Side-chain substitutions in a minibinder against a YrhA family protein

The starting design was a 91-residue minibinder modelled against a YrhA family protein from Alphaproteobacteria.

Target sequence: MKELLGKIADEQAAAAEFIQGPAAPQDIEALATALKIQMSATLPDDMRAYLSLSNGTDFNGLVLYGAFQSTDKPGPGGFWQGLIAANSEWREAGDHDTYVILGETGMDLLTVGLRGQSATSRDRMSGDQIESFPSVAAMLESYLLQHIHA

Starting binder: MKIIARLKFKGFDGDVEVYEENGKIYIPFDVDEDASEEEIREEMRKIYKENLKRIFELERKYGYRASGLYEIDEDGQAYIVLKKDEFFRRR

Predicted starting complex, target first:
């Protein structure tokens, strides 16, 4: 995880793109609380670990959500919206209330069950399962690797 | 309909002609004549993933995003559709 995010940050720096720093610990705890209250969902430990390294990612067609809005700057490396707001928008647009969306690509949603189980990538339009992962960390690393090597 | 780019994509012979019309960008891809919706989506996903860099360059240049949409024209040609991002994450 940390090595892959480091490679992304190096490439973003070389391209003069915005680089997300870690989420503040209090924002990660506030996110966990908001997820429980607003979505009846648990913030997975692997997602906490990711947020402790990067408060969202917007790189080469991959978006991973931050704890809350991390910047008001659109464009490459800029991140505008956090995980709760993104899920609210997805749930308004479609039937996405049985999982938490952690990120997206142009074709896929990166999801986890409401209790933090069943890391699953899904078709962005239908929500149909494409691939199951052994953990949220494995799913995030797979997509980071795919988009680094694009 | 206006050709806005000719790009080399993995899995294609020759250049791929990319079109813009009515706020959408169309990237052609081939599907079998009898392909099901599921097979069309699978091929679209494959082309997208194999050509992420080129597709992302188009998205950045025009301010559009792939959104999982495809369209098929009256001649049966399939297209990956990019359109303005409907989610506010990039505004």
């Amino acid at each position: 995880m940390k090595e892959l995010l480091g490679k992304i940050a190096d490439e973003q720096a070389a391209a003069a793109e915005f680089i997300q720093g870690p989420a503040a610990p209090q924002d990660i705890e506030a996110l966990a609380t908001a997820l429980k209250i607003q979505m009846s969902a648990t913030l997975p430990d692997d997602m906490r670990a990711y947020l402790s390294l990067s408060n969202g990612t917007d790189f080469n067609g991959l978006v991973l959500y931050g704890a809350f809005q991390s910047t008001d700057k659109p464009g490459p490396g800029g991140f505008w919206q956090g995980l709760i707001a993104a899920n609210s928008e997805w749930r308004e647009a479609g039937d996405h209330d049985t999982y938490v969306i952690l990120g997206e690509t142009g074709m896929d949603l990166l999801t986890v069950g409401l209790r933090g189980q069943s890391a699953t990538s899904r078709d962005r339009m239908s929500g149909d399962q494409i691939e199951s992962f052994p953990s949220v960390a494995a799913m995030l690393e797979s997509y980071l690797l795919q988009h680094i090597h694009a | 309909m206006k050709i806005i780019a000719r790009l080399k994509f993995k899995g294609f012979d020759g250049d791929v002609e990319v079109y813009e019309e009515n706020g959408k960008i169309y990237i052609p891809f081939d599907v079998d004549e009898d392909a099901s919706e599921e097979e069309i989506r699978e091929e679209m996903r494959k082309i997208y993933k194999e050509n992420l860099k080129r597709i992302f360059e188009l998205e950045r240049k025009y301010g559009y995003r792939a959104s999982g949409l495809y369209e098929i024209d009256e001649d049966g040609q399939a297209y990956i559709v990019l359109k303005k991002d409907e989610f506010f994450r990039r505004r």

The binder's first helix lay across the target's G106, M107 and D108 and ran on toward N60 and H147. The following loop also met target G106, and the binder's tail reached target Q81 and W90. Nothing was measured in a laboratory: every structure and outcome here was computed. Each step began from the running best, initially this design.

Step 1. R41E/F87L replaced an arginine paired with target D123 and a ring resting on target W90. The predicted effect was strongly negative. E41 found no steady partner, L87 only grazed the target, and the salt bridges of binder K49 and R65 disappeared. Placing an acid near target D123 may have been costly.

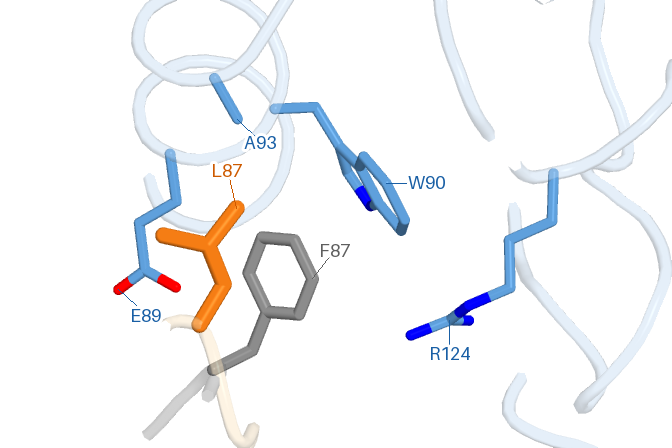
F87L near target E89, W90 and A93, with the old side chain gray, the new one orange and target residues blue. Here and below, any dashes link polar atoms that lie close in one sampled model; the text goes by what most predictions agree on, which may be fewer bonds.

Step 2. R45K/Y48A/K53P/R60M altered the helix. R45 had paired with target D108 and D123, Y48 had hydrogen-bonded to G106 and covered M107, K53 had brushed A150, and R60 had paired with E17. The calculation heavily disfavored the set. No reliable pose emerged, perhaps because the tyrosine ring was gone or proline disrupted the helix.

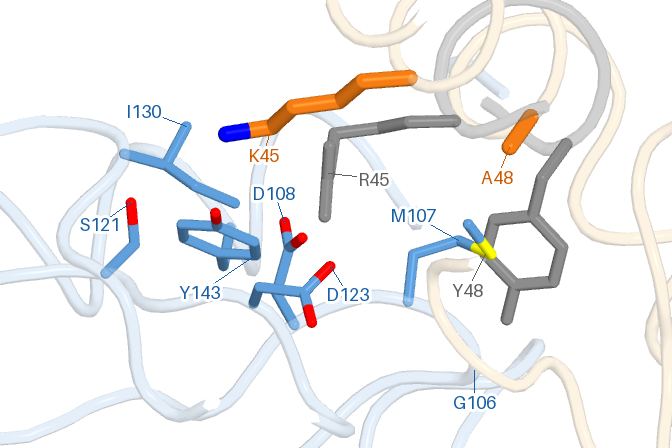
R45K and Y48A near target G106, M107, D108 and D123.

Step 3. M44H/S67Y/F87K changed residues touching target M107, R124 and W90, respectively. It was predicted to diminish binding. H44 still met M107, but Y67 leaned on R124 without the former backbone hydrogen bond, K87 lacked steady contact, and binder A66 left target G106. A bulky ring may have displaced the loop.

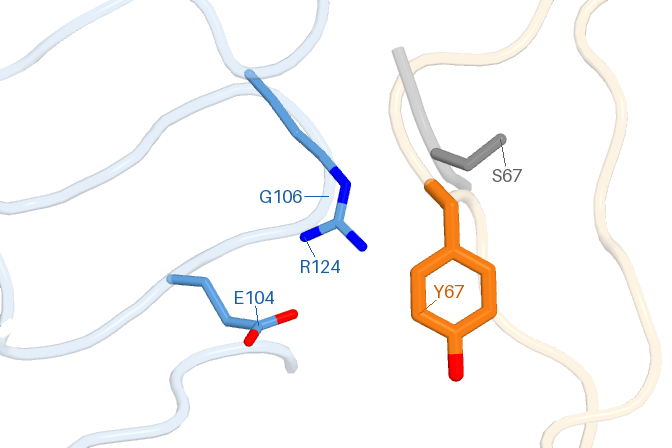
S67Y beside target E104, G106 and R124.

Step 4. In R45K/F56Q/R89K, R45 had bridged target D108 and D123, F56 had covered N60 and G61, and R89 had paired with E104. The combination was predicted to be deleterious. The binder shifted, and Q56 hydrogen-bonded to target N60 and H147, but the lysines failed to keep the D108 and E104 bridges, possibly outweighing that gain.

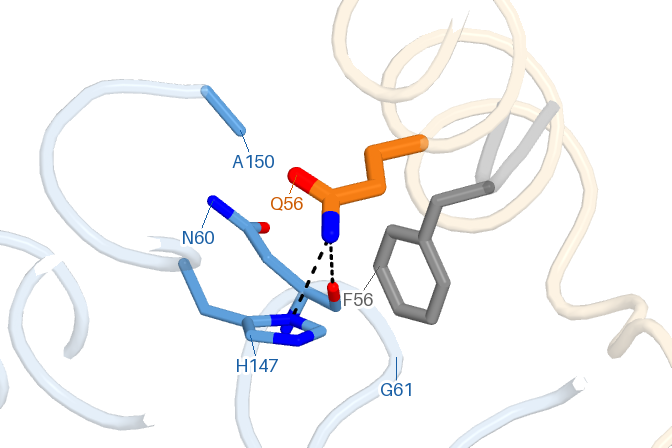
F56Q among target N60, G61, H147 and A150.

Step 5. L69F/R90L exchanged a leucine against target M125 and an arginine skimming W80. The predicted effect was neutral. F69 also rested on M125 and L90 only brushed target E89, suggesting that extra bulk at 69 offered little.

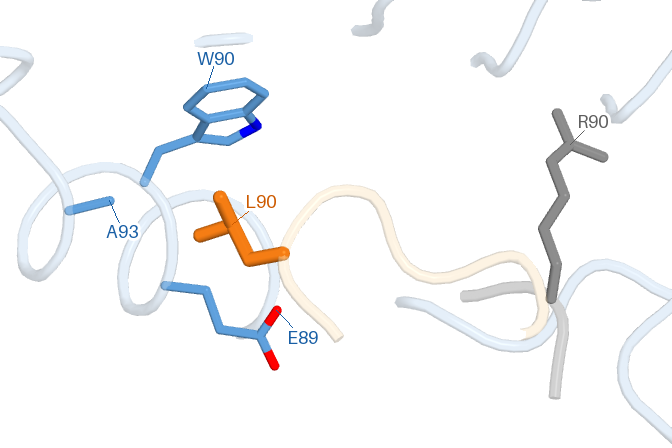
R90L near target E89, W90 and A93, with the old binder overlaid on the new pose.

Step 6. K53H/F56G/R89G replaced a lysine grazing target A150, the ring on N60 and G61, and the arginine paired with E104. Predicted binding hardly changed. Both glycines made little or no contact, while H53 settled on target A150 and binder L52 reached Q146. Either the deleted side chains mattered little or the new packing compensated.

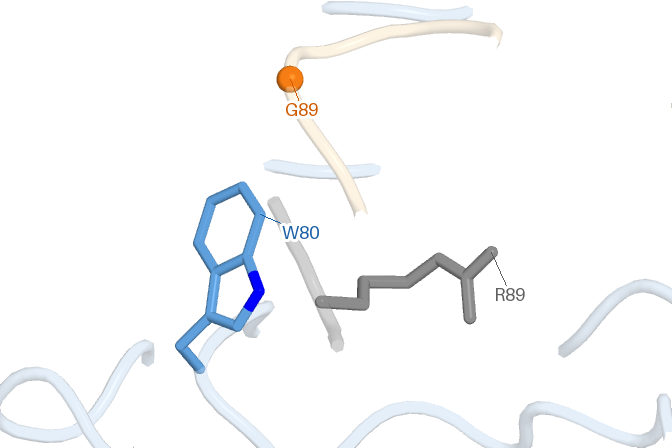
R89G near target W80, with the old binder overlaid on the new pose.

Step 7. F56N/F87Y changed the rings on target N60 and G61 and on W90. The pair was predicted to boost binding and became the running best. In a shifted pose, N56 hydrogen-bonded to the backbone of target N60, while Y87 had no steady contact. A short amide plausibly suited this loop's exposed backbone, although neither substitution was tried alone.

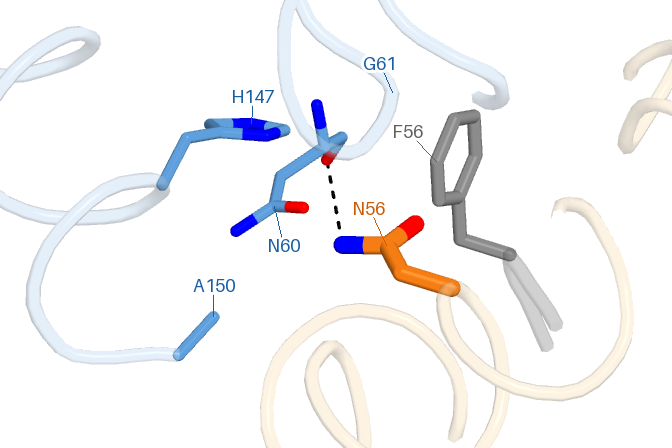
F56N among target N60, G61, H147 and A150.

Step 8. R41Q/R45H/R65P/R90K replaced arginines that formed salt bridges with target D123 (R41 and R45), D108 (R45), D58 (R65) and E104 (R90). It was predicted to be severely deleterious. The complex could not be placed with confidence, possibly because so much positive charge was withdrawn from an acidic surface.

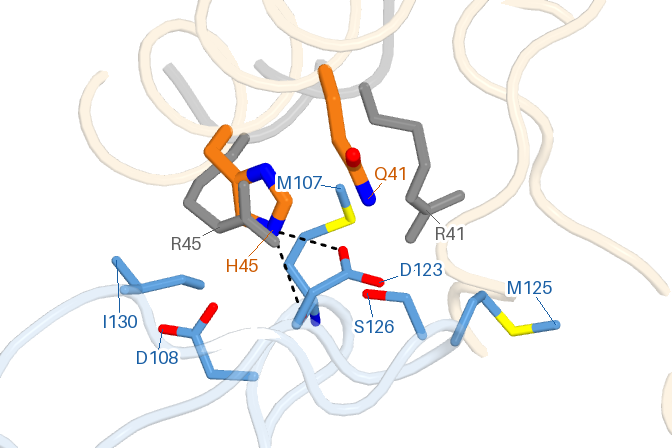
R45H and R41Q near target M107, D108, D123 and M125.

Step 9. R41E/N56M/S67R altered the partners of target D123, N60 and R124, respectively. Predicted binding fell sharply. With no dependable pose, the explanation remained tentative: E41 and R67 each probably faced a like charge, and methionine could not reproduce the amide's hydrogen bond.

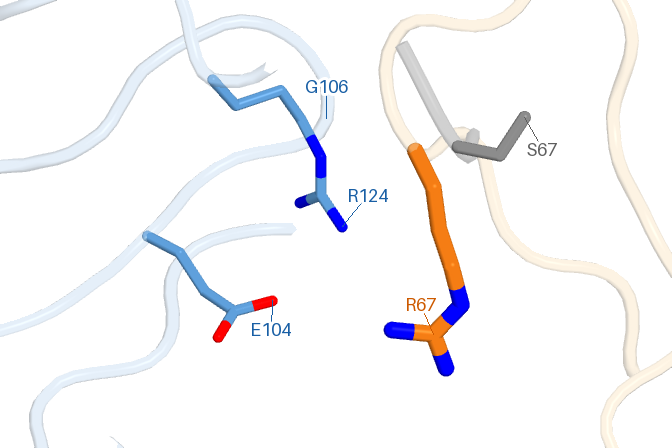
S67R near target E104, G106 and R124, with the variant overlaid on the earlier design's pose.

Step 10. R65K/G68R changed an arginine paired with target D58 and a glycine bonded backbone to backbone with G106. The calculation strongly disfavored it, and the binder's placement became uncertain. Glycine allows close backbone approach, which a long side chain might have blocked, though R65K could also have contributed.

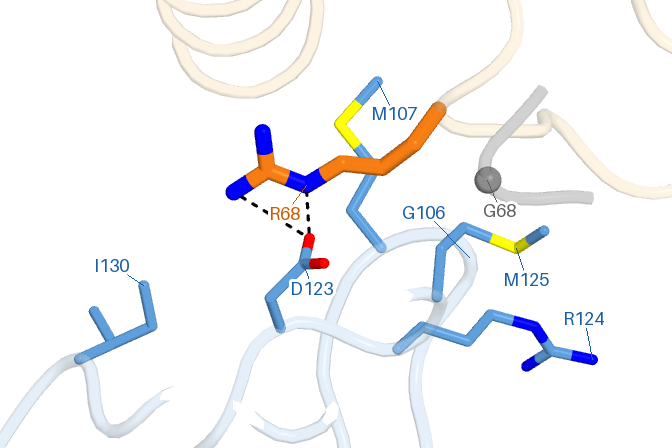
G68R near target G106, M107, R124 and M125.

Step 11. L52E/R60P/R91P replaced a leucine on target H147 and A150, an arginine bonded to E17 and N60, and a terminal residue without steady contact. The predicted effect was negative. The binder moved, E52 only skimmed the target, P60 lost contact, and binder Y48 lost its hydrogen bond to target G106. Trading nonpolar packing for charge, or putting proline in the helix, may have unseated it.

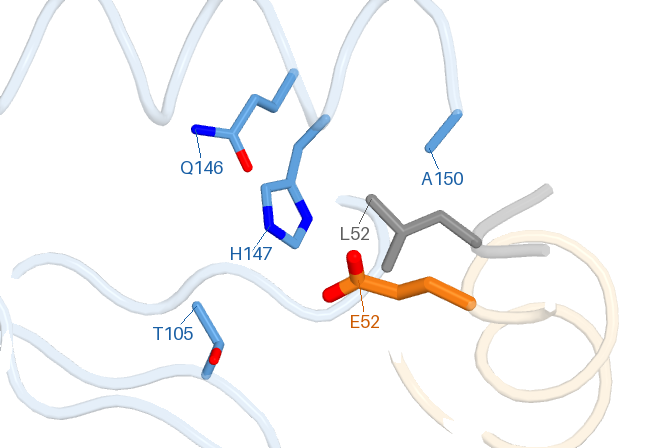
L52E near target T105, Q146, H147 and A150.

Step 12. K49Y/S67N/R90Y changed the partners of target D108, R124 and E104, respectively. The set was predicted to be beneficial and was carried forward. Y49 hydrogen-bonded to target T105 and D108 and also lay against M107 and Q146, whereas N67 touched lightly and Y90 made no steady contact. The broad ring and hydroxyl of Y49 seemed the likeliest source of the gain, though they were not tested separately.

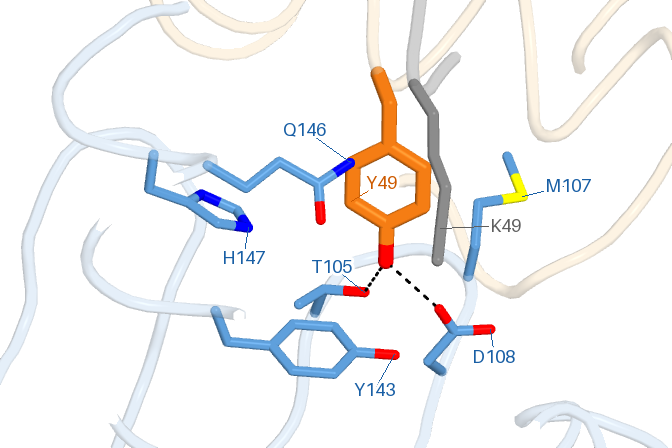
K49Y among target T105, M107, D108 and Q146.

Step 13. R45I/F88Y replaced the arginine bridging target D108 and D123 and a ring now resting on E89. It was predicted to be neutral. I45 lay against target M107, and Y88 grazed D58 and V63. With binder Y49 present, nonpolar packing at 45 apparently could substitute for salt bridges.

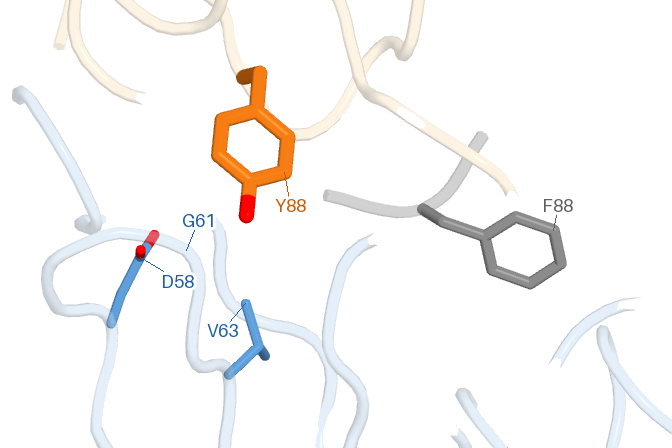
F88Y near target D58, G61 and V63, with the old binder overlaid on the new pose.

Step 14. R45A/R60T/F88L shortened that same arginine, another lying on target P76, and the ring on E89. The calculation showed no clear preference. A45 still touched target M107, L88 met Q81 and T60 lost contact, suggesting that none of the larger side chains was essential here.

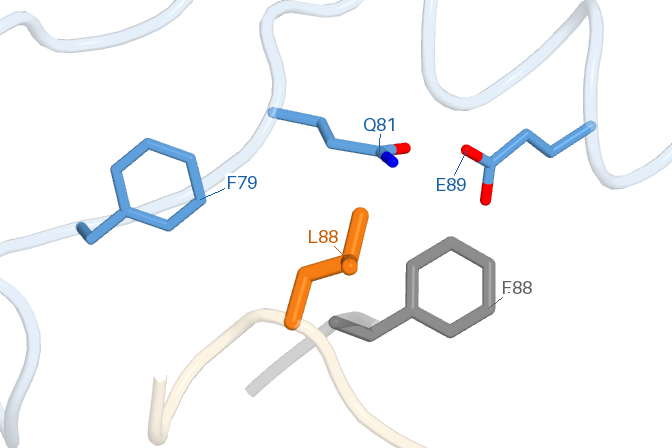
F88L near target F79, Q81 and E89, with the old binder overlaid on the new pose.

Step 15. R45Y/K53R/R89E again replaced the partner of target D108 and D123, along with two residues lacking steady contacts. Predicted binding stayed about level. Y45 hydrogen-bonded to target M107 and D123, R53 reached E11, I148 and A150, and E89 of the binder remained unengaged. The contacts did not explain why these additions brought no gain.

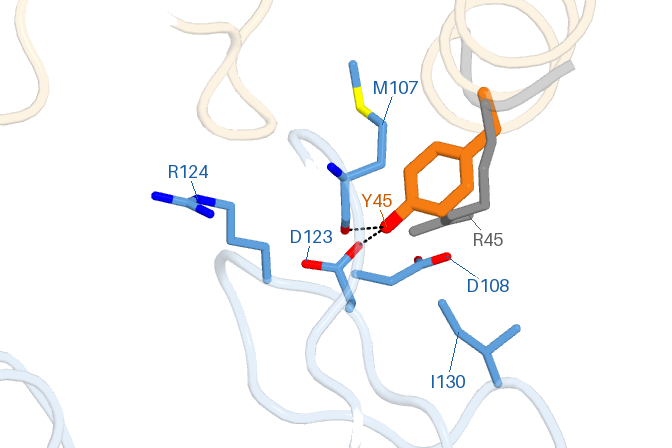
R45Y among target M107, D108, D123 and I130.

Step 16. In R41K/I47V/R60K/L69A, R41 had only brushed target D123, I47 had no steady contact, R60 had lain on P76, and L69 on M125. The predicted effect was positive, giving a new running best. K60 kept P76 and formed a salt bridge with target E17. K41 and V47 had no steady partners, A69 grazed M125, and binder R45 lost D123. The new bridge may have helped, but its share was not isolated.

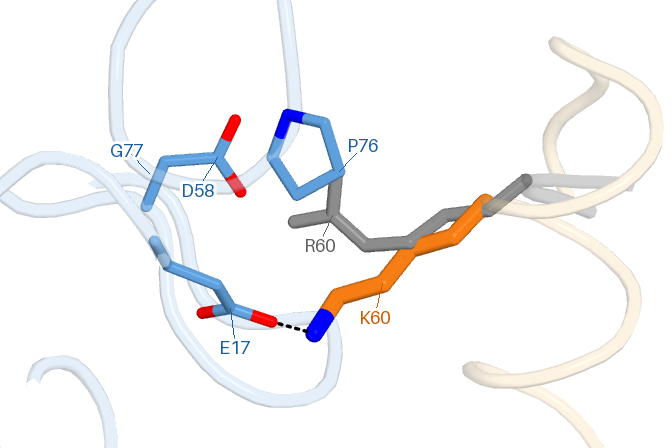
R60K near target E17, D58 and P76.

The best design overall carried R41K/I47V/K49Y/F56N/R60K/S67N/L69A/F87Y/R90Y, from steps 7, 12 and 16. It was strongly favored over the start, with a confidently predicted interface.

Final binder: MKIIARLKFKGFDGDVEVYEENGKIYIPFDVDEDASEEEIKEEMRKVYYENLKRINELEKKYGYRANGAYEIDEDGQAYIVLKKDEYFRYR

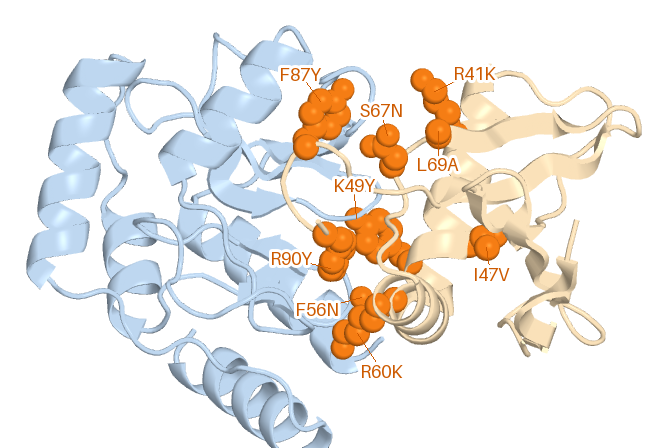
The final complex, with the target pale blue, the binder pale orange and side chains that differ from the start as orange spheres.

The predictions favored a binder centred on target T105 through D108. Tyrosines at binder 48 and 49 supplied both packing and hydrogen bonds there, M44 covered target M107, and G68 met the backbone of G106. Around this core, the favored design placed nonpolar L52 against target H147 and A150, a short amide at 56 beside N60 and G61, lysine at 60 near E17, asparagine at 67 by R124, and arginine at 65 near the acidic D58 and E104. Binder positions 45 (once Y49 was present), 69, 88 and 89 accepted varied side chains.

Because substitutions came in groups, the warnings are inferences. The predictions argued against acids at binder 41 or 52, large side chains at 67 or 68, loss of Y48 or R65, proline in the interface helix, and stripping several positive charges at once from the face that met the target's acids.